The target was the small subunit of 3-isopropylmalate dehydratase.

Target sequence: MEKFTTLTGIAAPLPMVNVDTDMIIPKQYLKTIKRTGLGKALFAEMRYKPDGKLDFAFILNRMPFKDAKILIAGANFGCGSSREHAPWALLDFGIRAIIAPSFADIFFNNCLKNGMLPIVMGERDVQEMTREAQDGKEFTIDLERRRVIRPNGAPVPFPIDDFGRHCLLNGLDDIGLTLEKTADIDKFEDEQRKTQPWLYSAPKAEAAAPAAAAPAAS

Starting minibinder: NEEIETLEHEIEDYIENFDPNQIERVLRPQLEHVERGYERLRTRRLRELVDEFKRLYDEDRRNR

Computed backbone of the complex, before any changes:
């Protein structure tokens, strides 16, 4: 899996809330994708007209956004049914990072497992970045320093847990994590799973505030 | 054939929805893309469409 360290590229604005996994990759395309790449199925109901031709009103069909490496989206991105094909379709299209006010938890974790960087940012920052993206401007994501450099040069920090960051920086997927299971890392995780199982679920997004059985923090 | 039709449709859309307020960073990649498509496919219809889009692009640049 390709490593993620620093990414510079065009960001495509898709300022829609509640973009679900059926919008990202419709179920009908999962039956036929053996013969076509998953990227062709990305947002298929919005990308294609009823006659099957590309709808160039859709942002990802137009230059320069056809070449976008970053997607800037609305809140609750990736909601709906759990579907690992959603980050696969985005990756095959060329998207390596998504900036949004929030993500559905399962989609967020599926991104990290598959080398897609999901970046949570405040609503105001997302709105400003959306306007910059509409102008075809480039963004730089520095995963080592955990910040997005806006086109105007301003750095905007973003949260990401150490384990998710480690996986992306080193290009680890489920297979890569298995190969790292030799010696101390595997032993340390096994001990921590017994005592602190909540650390191995979702990346830390906020301090744990709900019931004791549902920690949101590492 | 399908590729020719797709490129024709794309250029027609860029012409029909040409925005004189759109910035160079968006317009230039559009022009470069359609010019590269014409260099490869080289039909009379594509030549006409690319020439039309280029005229709009050149007029826009002159008025900026």
């Amino acid at each position: 899996m390709e490593k993620f360290t620093t990414l510079t590229g065009i960001a495509a604005p898709l300022p829609m809330v509640n973009v679900d996994t059926d919008m990202i990759i419709p179920k009908q395309y999962l039956k036929t994708i053996k013969r076509t790449g998953l990227g062709k199925a990305l947002f298929a109901e919005m990308r294609y007209k009823p006659d099957g031709k590309l709808d160039f009103a859709f942002i990802l069909n137009r230059m320069p956004f056809k070449d976008a490496k970053i997607l800037i989206a609305g809140a609750n991105f990736g909601c709906g049914s759990s579907r690992e094909h959603a980050p696969w379709a985005l990756l095959d299209f060329g998207i390596r990072a998504i900036i949004a006010p929030s993500f559905a938890d399962i989609f967020f974790n599926n991104c990290l497992k598959n080398g897609m960087l999901p970046i949570v940012m405040g609503e105001r920052d997302v709105q400003e970045m959306t306007r910059e993206a509409q102008d075809g401007k480039e963004f730089t994501i520095d995963l080592e320093r955990r910040r997005v450099i806006r086109p105007n040069g301003a750095p905007v920090p973003f949260p990401i847990d150490d384990f998710g960051r480690h996986c992306l920086l080193n290009g680890l997927d489920d297979i890569g994590l298995t190969l790292e299971k030799t010696a101390d890392i595997d032993k340390f995780e096994d001990e921590q799973r017994k005592t602190q199982p909540w650390l191995y679920s979702a990346p830390k997004a906020e301090a744990a505030a709900p019931a004791a059985a549902a920690p949101a923090a590492s | 054939n399908e590729e020719i039709e797709t490129l024709e449709h794309e250029i027609e859309d860029y012409i029909e929805n040409f925005d004189p307020n759109q910035i160079e960073r968006v317009l230039r990649p559009q022009l470069e893309h359609v010019e590269r498509g014409y260099e490869r496919l080289r039909t009379r219809r594509l030549r006409e469409l690319v020439d039309e889009f280029k005229r709009l692009y050149d007029e826009d640049r002159r008025n900026r």

All structures and binding effects here were predicted rather than measured, and they could be mistaken.

## Variant 1: position 26

Relative to the starting design, V to I at position 26 weakened the predicted association with the target. V26, in the binder's second helix, had rested against the target's P64 and D135. With isoleucine there, the binder could not be placed reliably on the target. Isoleucine is only one carbon larger than valine, which suggests a site with little room to spare.

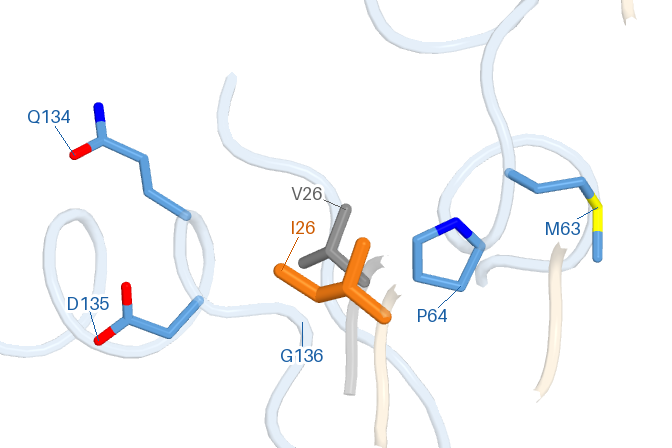
V to I at position 26 near target P64 and D135, with the old side chain in gray, the new one in orange and target residues in blue. Throughout, dashed lines are the polar contacts of just the one model drawn; the discussion ignores those that don't recur across predictions.

## Variant 2: position 10

Mutating E to R at position 10 would probably compromise binding, according to the prediction. E10, in the binder's first helix, had lain against target F56 and formed a salt bridge with target K66. The variant had no dependable bound structure, plausibly because arginine replaced that attraction with two positive charges side by side.

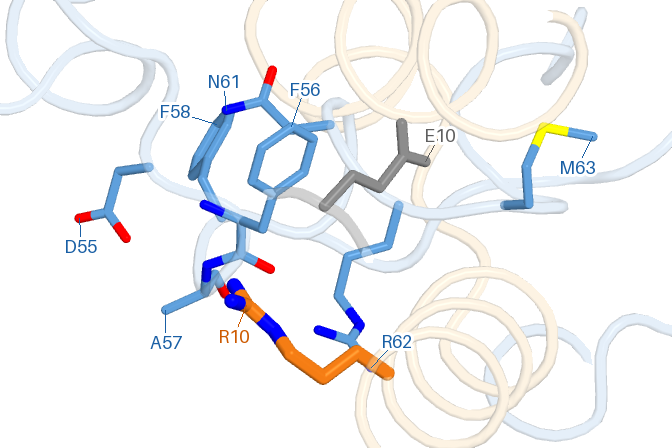
E to R at position 10, overlaid on the earlier design's pose, near target F56, N61 and R62.

## Variant 3: position 14

The computed effect of Y to D at position 14 was unfavorable. From the first helix, the binder's Y14 had leaned on target R62 and hydrogen-bonded to the backbone of target M63. No convincing complex emerged with aspartate. An acid might look like a natural partner for arginine, but this one was probably too short to stand in for tyrosine.

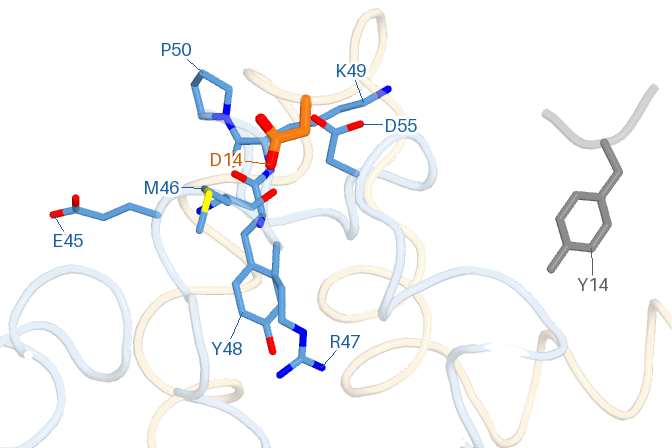
Y to D at position 14, overlaid on the earlier design's pose, with target residues including R47, Y48 and D55.

## Variant 4: position 10

The next mutation was E to K at position 10, and the outcome was a decline in predicted binding. Where glutamate had met target F56 and K66, lysine left the binder's placement uncertain. As with arginine, a positive side chain was likely a poor neighbor for the target's lysine.

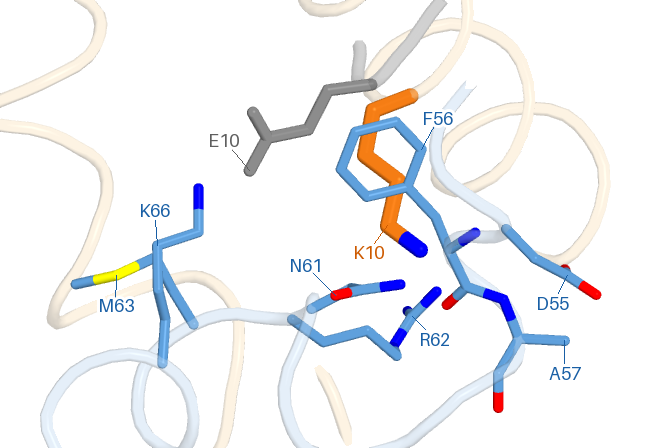
E to K at position 10, overlaid on the earlier design's pose, near target F56, R62 and K66.

## Variant 5: position 10

With E to D at position 10, the modelled affinity moved downward. Aspartate kept the negative charge, yet no trustworthy binding arrangement was found. Being one carbon shorter than glutamate, it may have been unable to cover target F56 and also reach target K66.

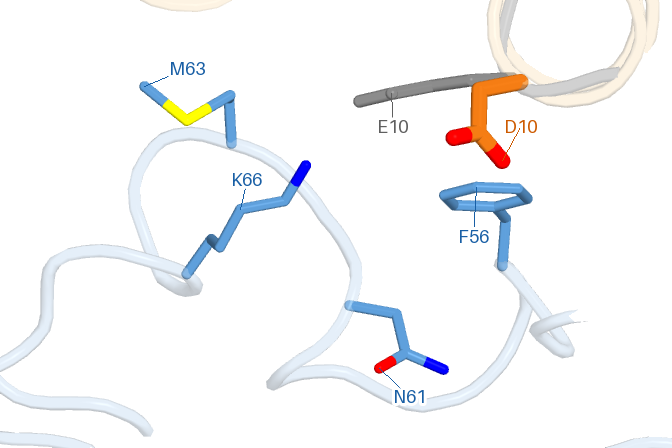
E to D at position 10, overlaid on the earlier design's pose, near target F56, N61, M63 and K66.

## Variant 6: position 26

Compared with the running best, V to W at position 26 loosened the predicted association. Valine's fit against target P64 and D135 gave way to a complex too uncertain to interpret. Tryptophan's double ring is far bulkier than valine, so crowding could explain both this result and the one for isoleucine.

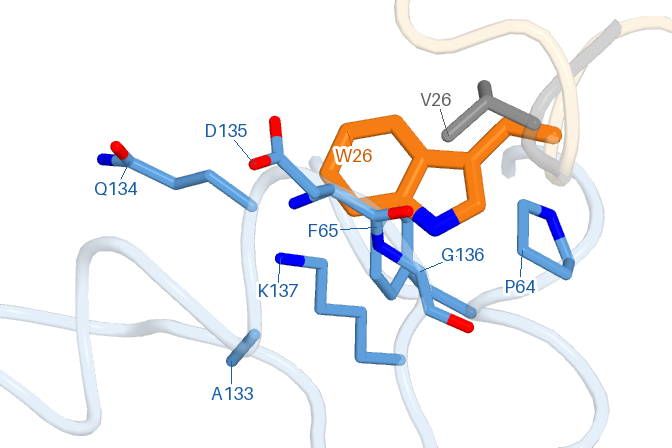
V to W at position 26, overlaid on the earlier design's pose, near target P64, F65 and D135.

## Variant 7: position 14

If Y were changed to M at position 14, binding would be expected to suffer. Methionine is long and hydrophobic, but it lacks tyrosine's flat ring and hydroxyl, the features that presumably suited target R62 and the M63 backbone. The variant had no clear position on the target, and the starting design remained the running best.

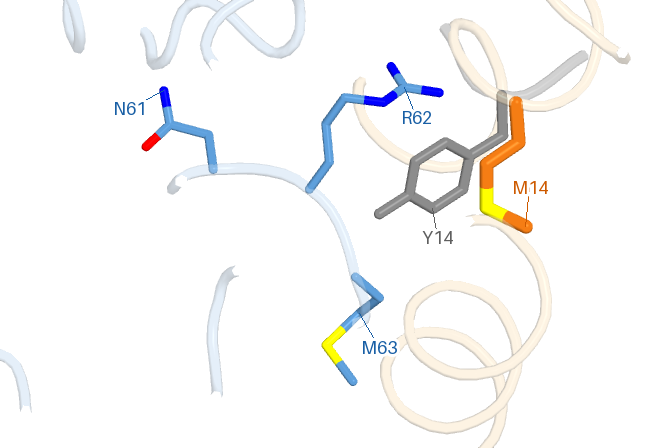
Y to M at position 14, overlaid on the earlier design's pose, near target N61, R62 and M63.

## Variant 8: position 13

For D to Y at position 13, the predicted effect on binding was favorable. D13, in the binder's first helix, had touched target F56 and made a salt bridge with target R62. Tyrosine gave up the salt bridge and settled against the target's F56, A57 and R62.

An exposed salt bridge is often worth little, because water competes for both charges, so covering this patch with a broad ring may have been the better trade. The variant became the running best, and Y13 was carried forward.

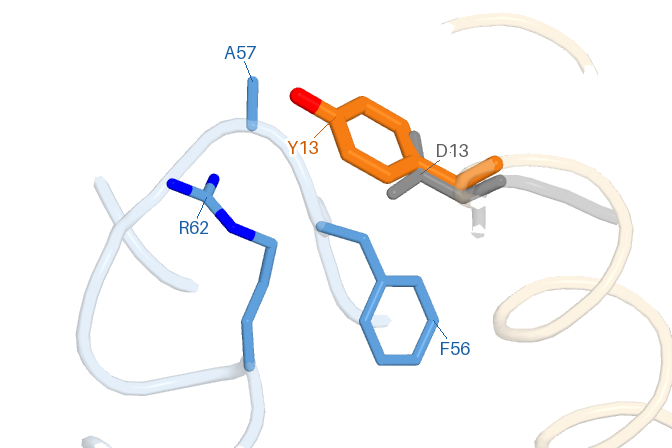
D to Y at position 13, with target F56, A57 and R62.

## Variant 9: position 10

The binder then received E to F at position 10, and predicted binding declined steeply. Phenylalanine could in principle pack against target F56, as glutamate had, but it has no charge to offer target K66. That missing attraction was a plausible cause, although there was no reliable structure to confirm it.

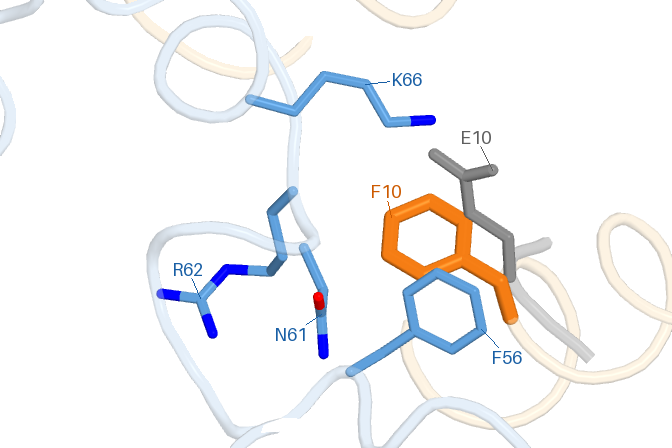
E to F at position 10, overlaid on the earlier design's pose, near target F56, N61, R62 and K66.

## Variant 10: position 10

Under V in place of E at position 10, the computed affinity fell a long way. The binder again lacked a well-defined bound position. Short and uncharged, valine had neither the reach nor the charge that glutamate appeared to use at target F56 and K66.

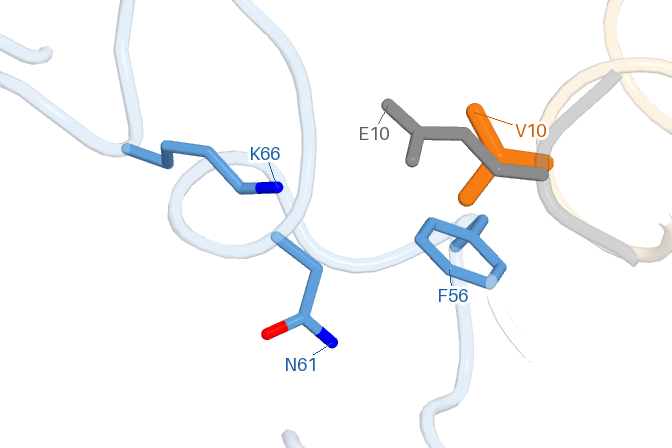
E to V at position 10, overlaid on the earlier design's pose, near target F56, N61 and K66.

## Variant 11: position 6

Relative to the running best, T to L at position 6 weakened the modelled association. T6, in the binder's first helix, had only grazed target L54 and F56, whereas leucine packed against both. A fuller hydrophobic contact would ordinarily look helpful, so the contacts did not explain this result. Threonine stayed.

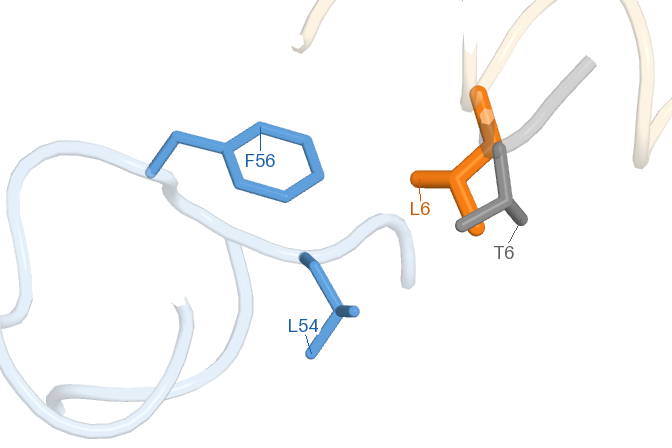
T to L at position 6, with target L54 and F56.

## Variant 12: position 26

Making V to W at position 26, this time in the binder carrying Y13, would be expected to impair binding severely. Tryptophan once more yielded no credible complex in place of valine's contacts with target P64 and D135. The gain on the first helix had apparently done nothing to make room for a large residue on the second.

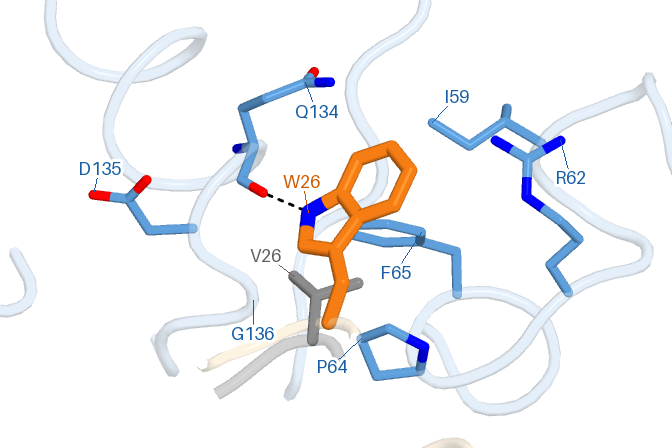
V to W at position 26, with target residues including P64, F65 and D135.

## Variant 13: position 60

The predicted effect of D to M at position 60 came out favorable. This position lay in the binder's third helix, and neither side chain made a consistent contact with the target. Elsewhere, the binder's Y14 lost its hydrogen bond to the backbone of target M63.

Those contacts did not account for the gain. Methionine generally suits a helix better than aspartate does, so a steadier fold is one possibility. M60 joined Y13 in the running best.

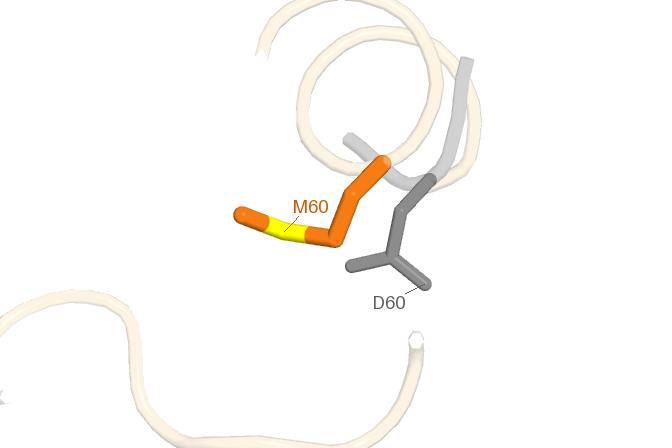
D to M at position 60, with no target residue near enough to be shown.

## Variant 14: position 23

The mutation here was I to P at position 23, and the outcome was an improvement in predicted binding. Both residues rested on target D135 from the loop leading into the binder's second helix. The differences appeared elsewhere: binder Y14 regained its hydrogen bond to the backbone of target M63, and binder H33 gained one to target K66.

Proline restricts the backbone, and a stiffer loop may have held the neighboring helices in better alignment with the target. P23 was kept in the running best.

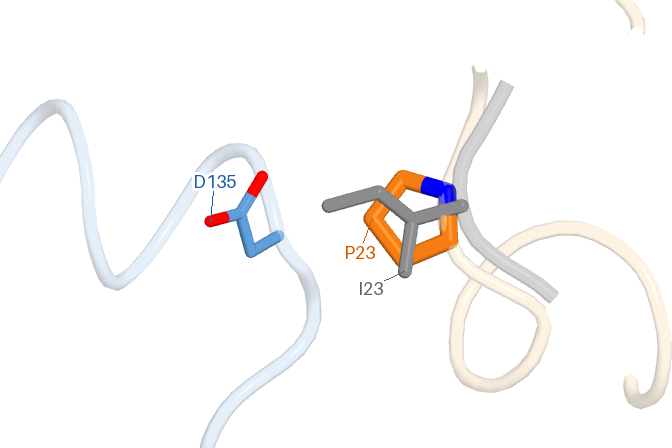
I to P at position 23, with target D135.

## Variant 15: position 10

With E to R at position 10, now in the binder carrying Y13, P23 and M60, the predicted affinity dropped sharply. Glutamate had still been touching target F56 and pairing with target K66, and with arginine the binding geometry became unreliable. The improvements elsewhere evidently could not make up for reversing this charge, so E10 stayed.

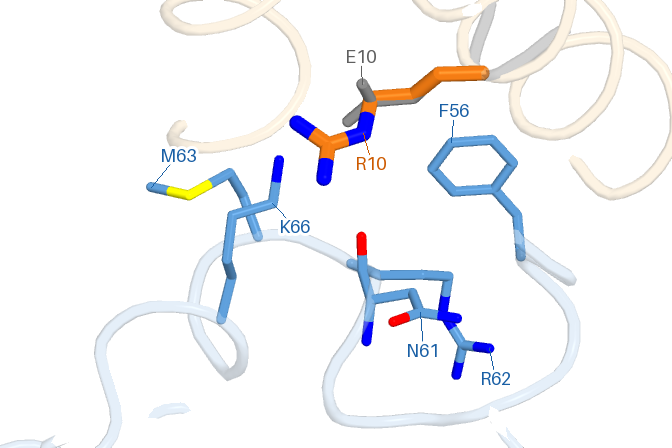
E to R at position 10, overlaid on the earlier design's pose, near target F56, R62 and K66.

## The best design and what the target favored

The best design overall was variant 14, whose predicted binding was far better than that of the start and whose interface was modelled with confidence. It combined D to Y at position 13, I to P at position 23 and D to M at position 60.

Final sequence: NEEIETLEHEIEYYIENFDPNQPERVLRPQLEHVERGYERLRTRRLRELVDEFKRLYDEMRRNR

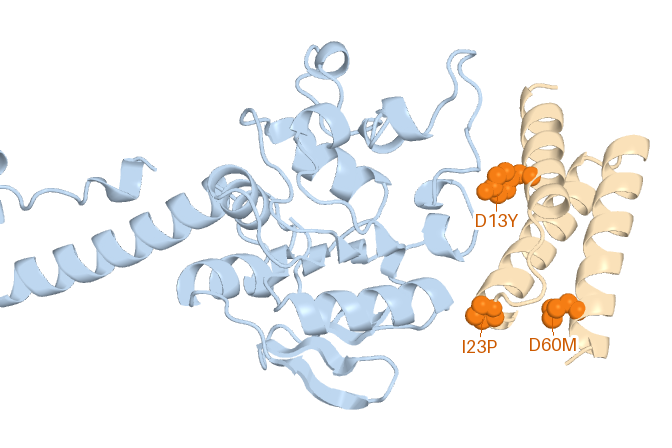
The whole final complex, with the target in pale blue, the binder in pale orange and the side chains that differ from the start as orange spheres.

On the binder's first helix, the predictions favored glutamate at position 10, apparently for having both the charge to pair with target K66 and the length to lie along target F56. They preferred tyrosine to aspartate at position 13, against target F56, A57 and R62. They also favored tyrosine at position 14, against target R62 and the M63 backbone. The binder's E5 and H9 met target K53 in the final model, though neither was varied.

On the second helix, the predictions favored a compact valine at position 26, nestled against target P64, F65 and D135. Binder P29, Q30 and H33 gathered around target M63, while binder R25 ran along target D135 to K137, but no alternatives were tried at those positions. Proline at loop position 23 and methionine at position 60 were also favored, perhaps because they supported the binder's shape.

The predictions argued against positive, shorter or hydrophobic replacements at position 10, giving up the tyrosine at position 14, and going larger than valine at position 26. They also argued against leucine at position 6, where closer contact with the target did not bring better computed binding.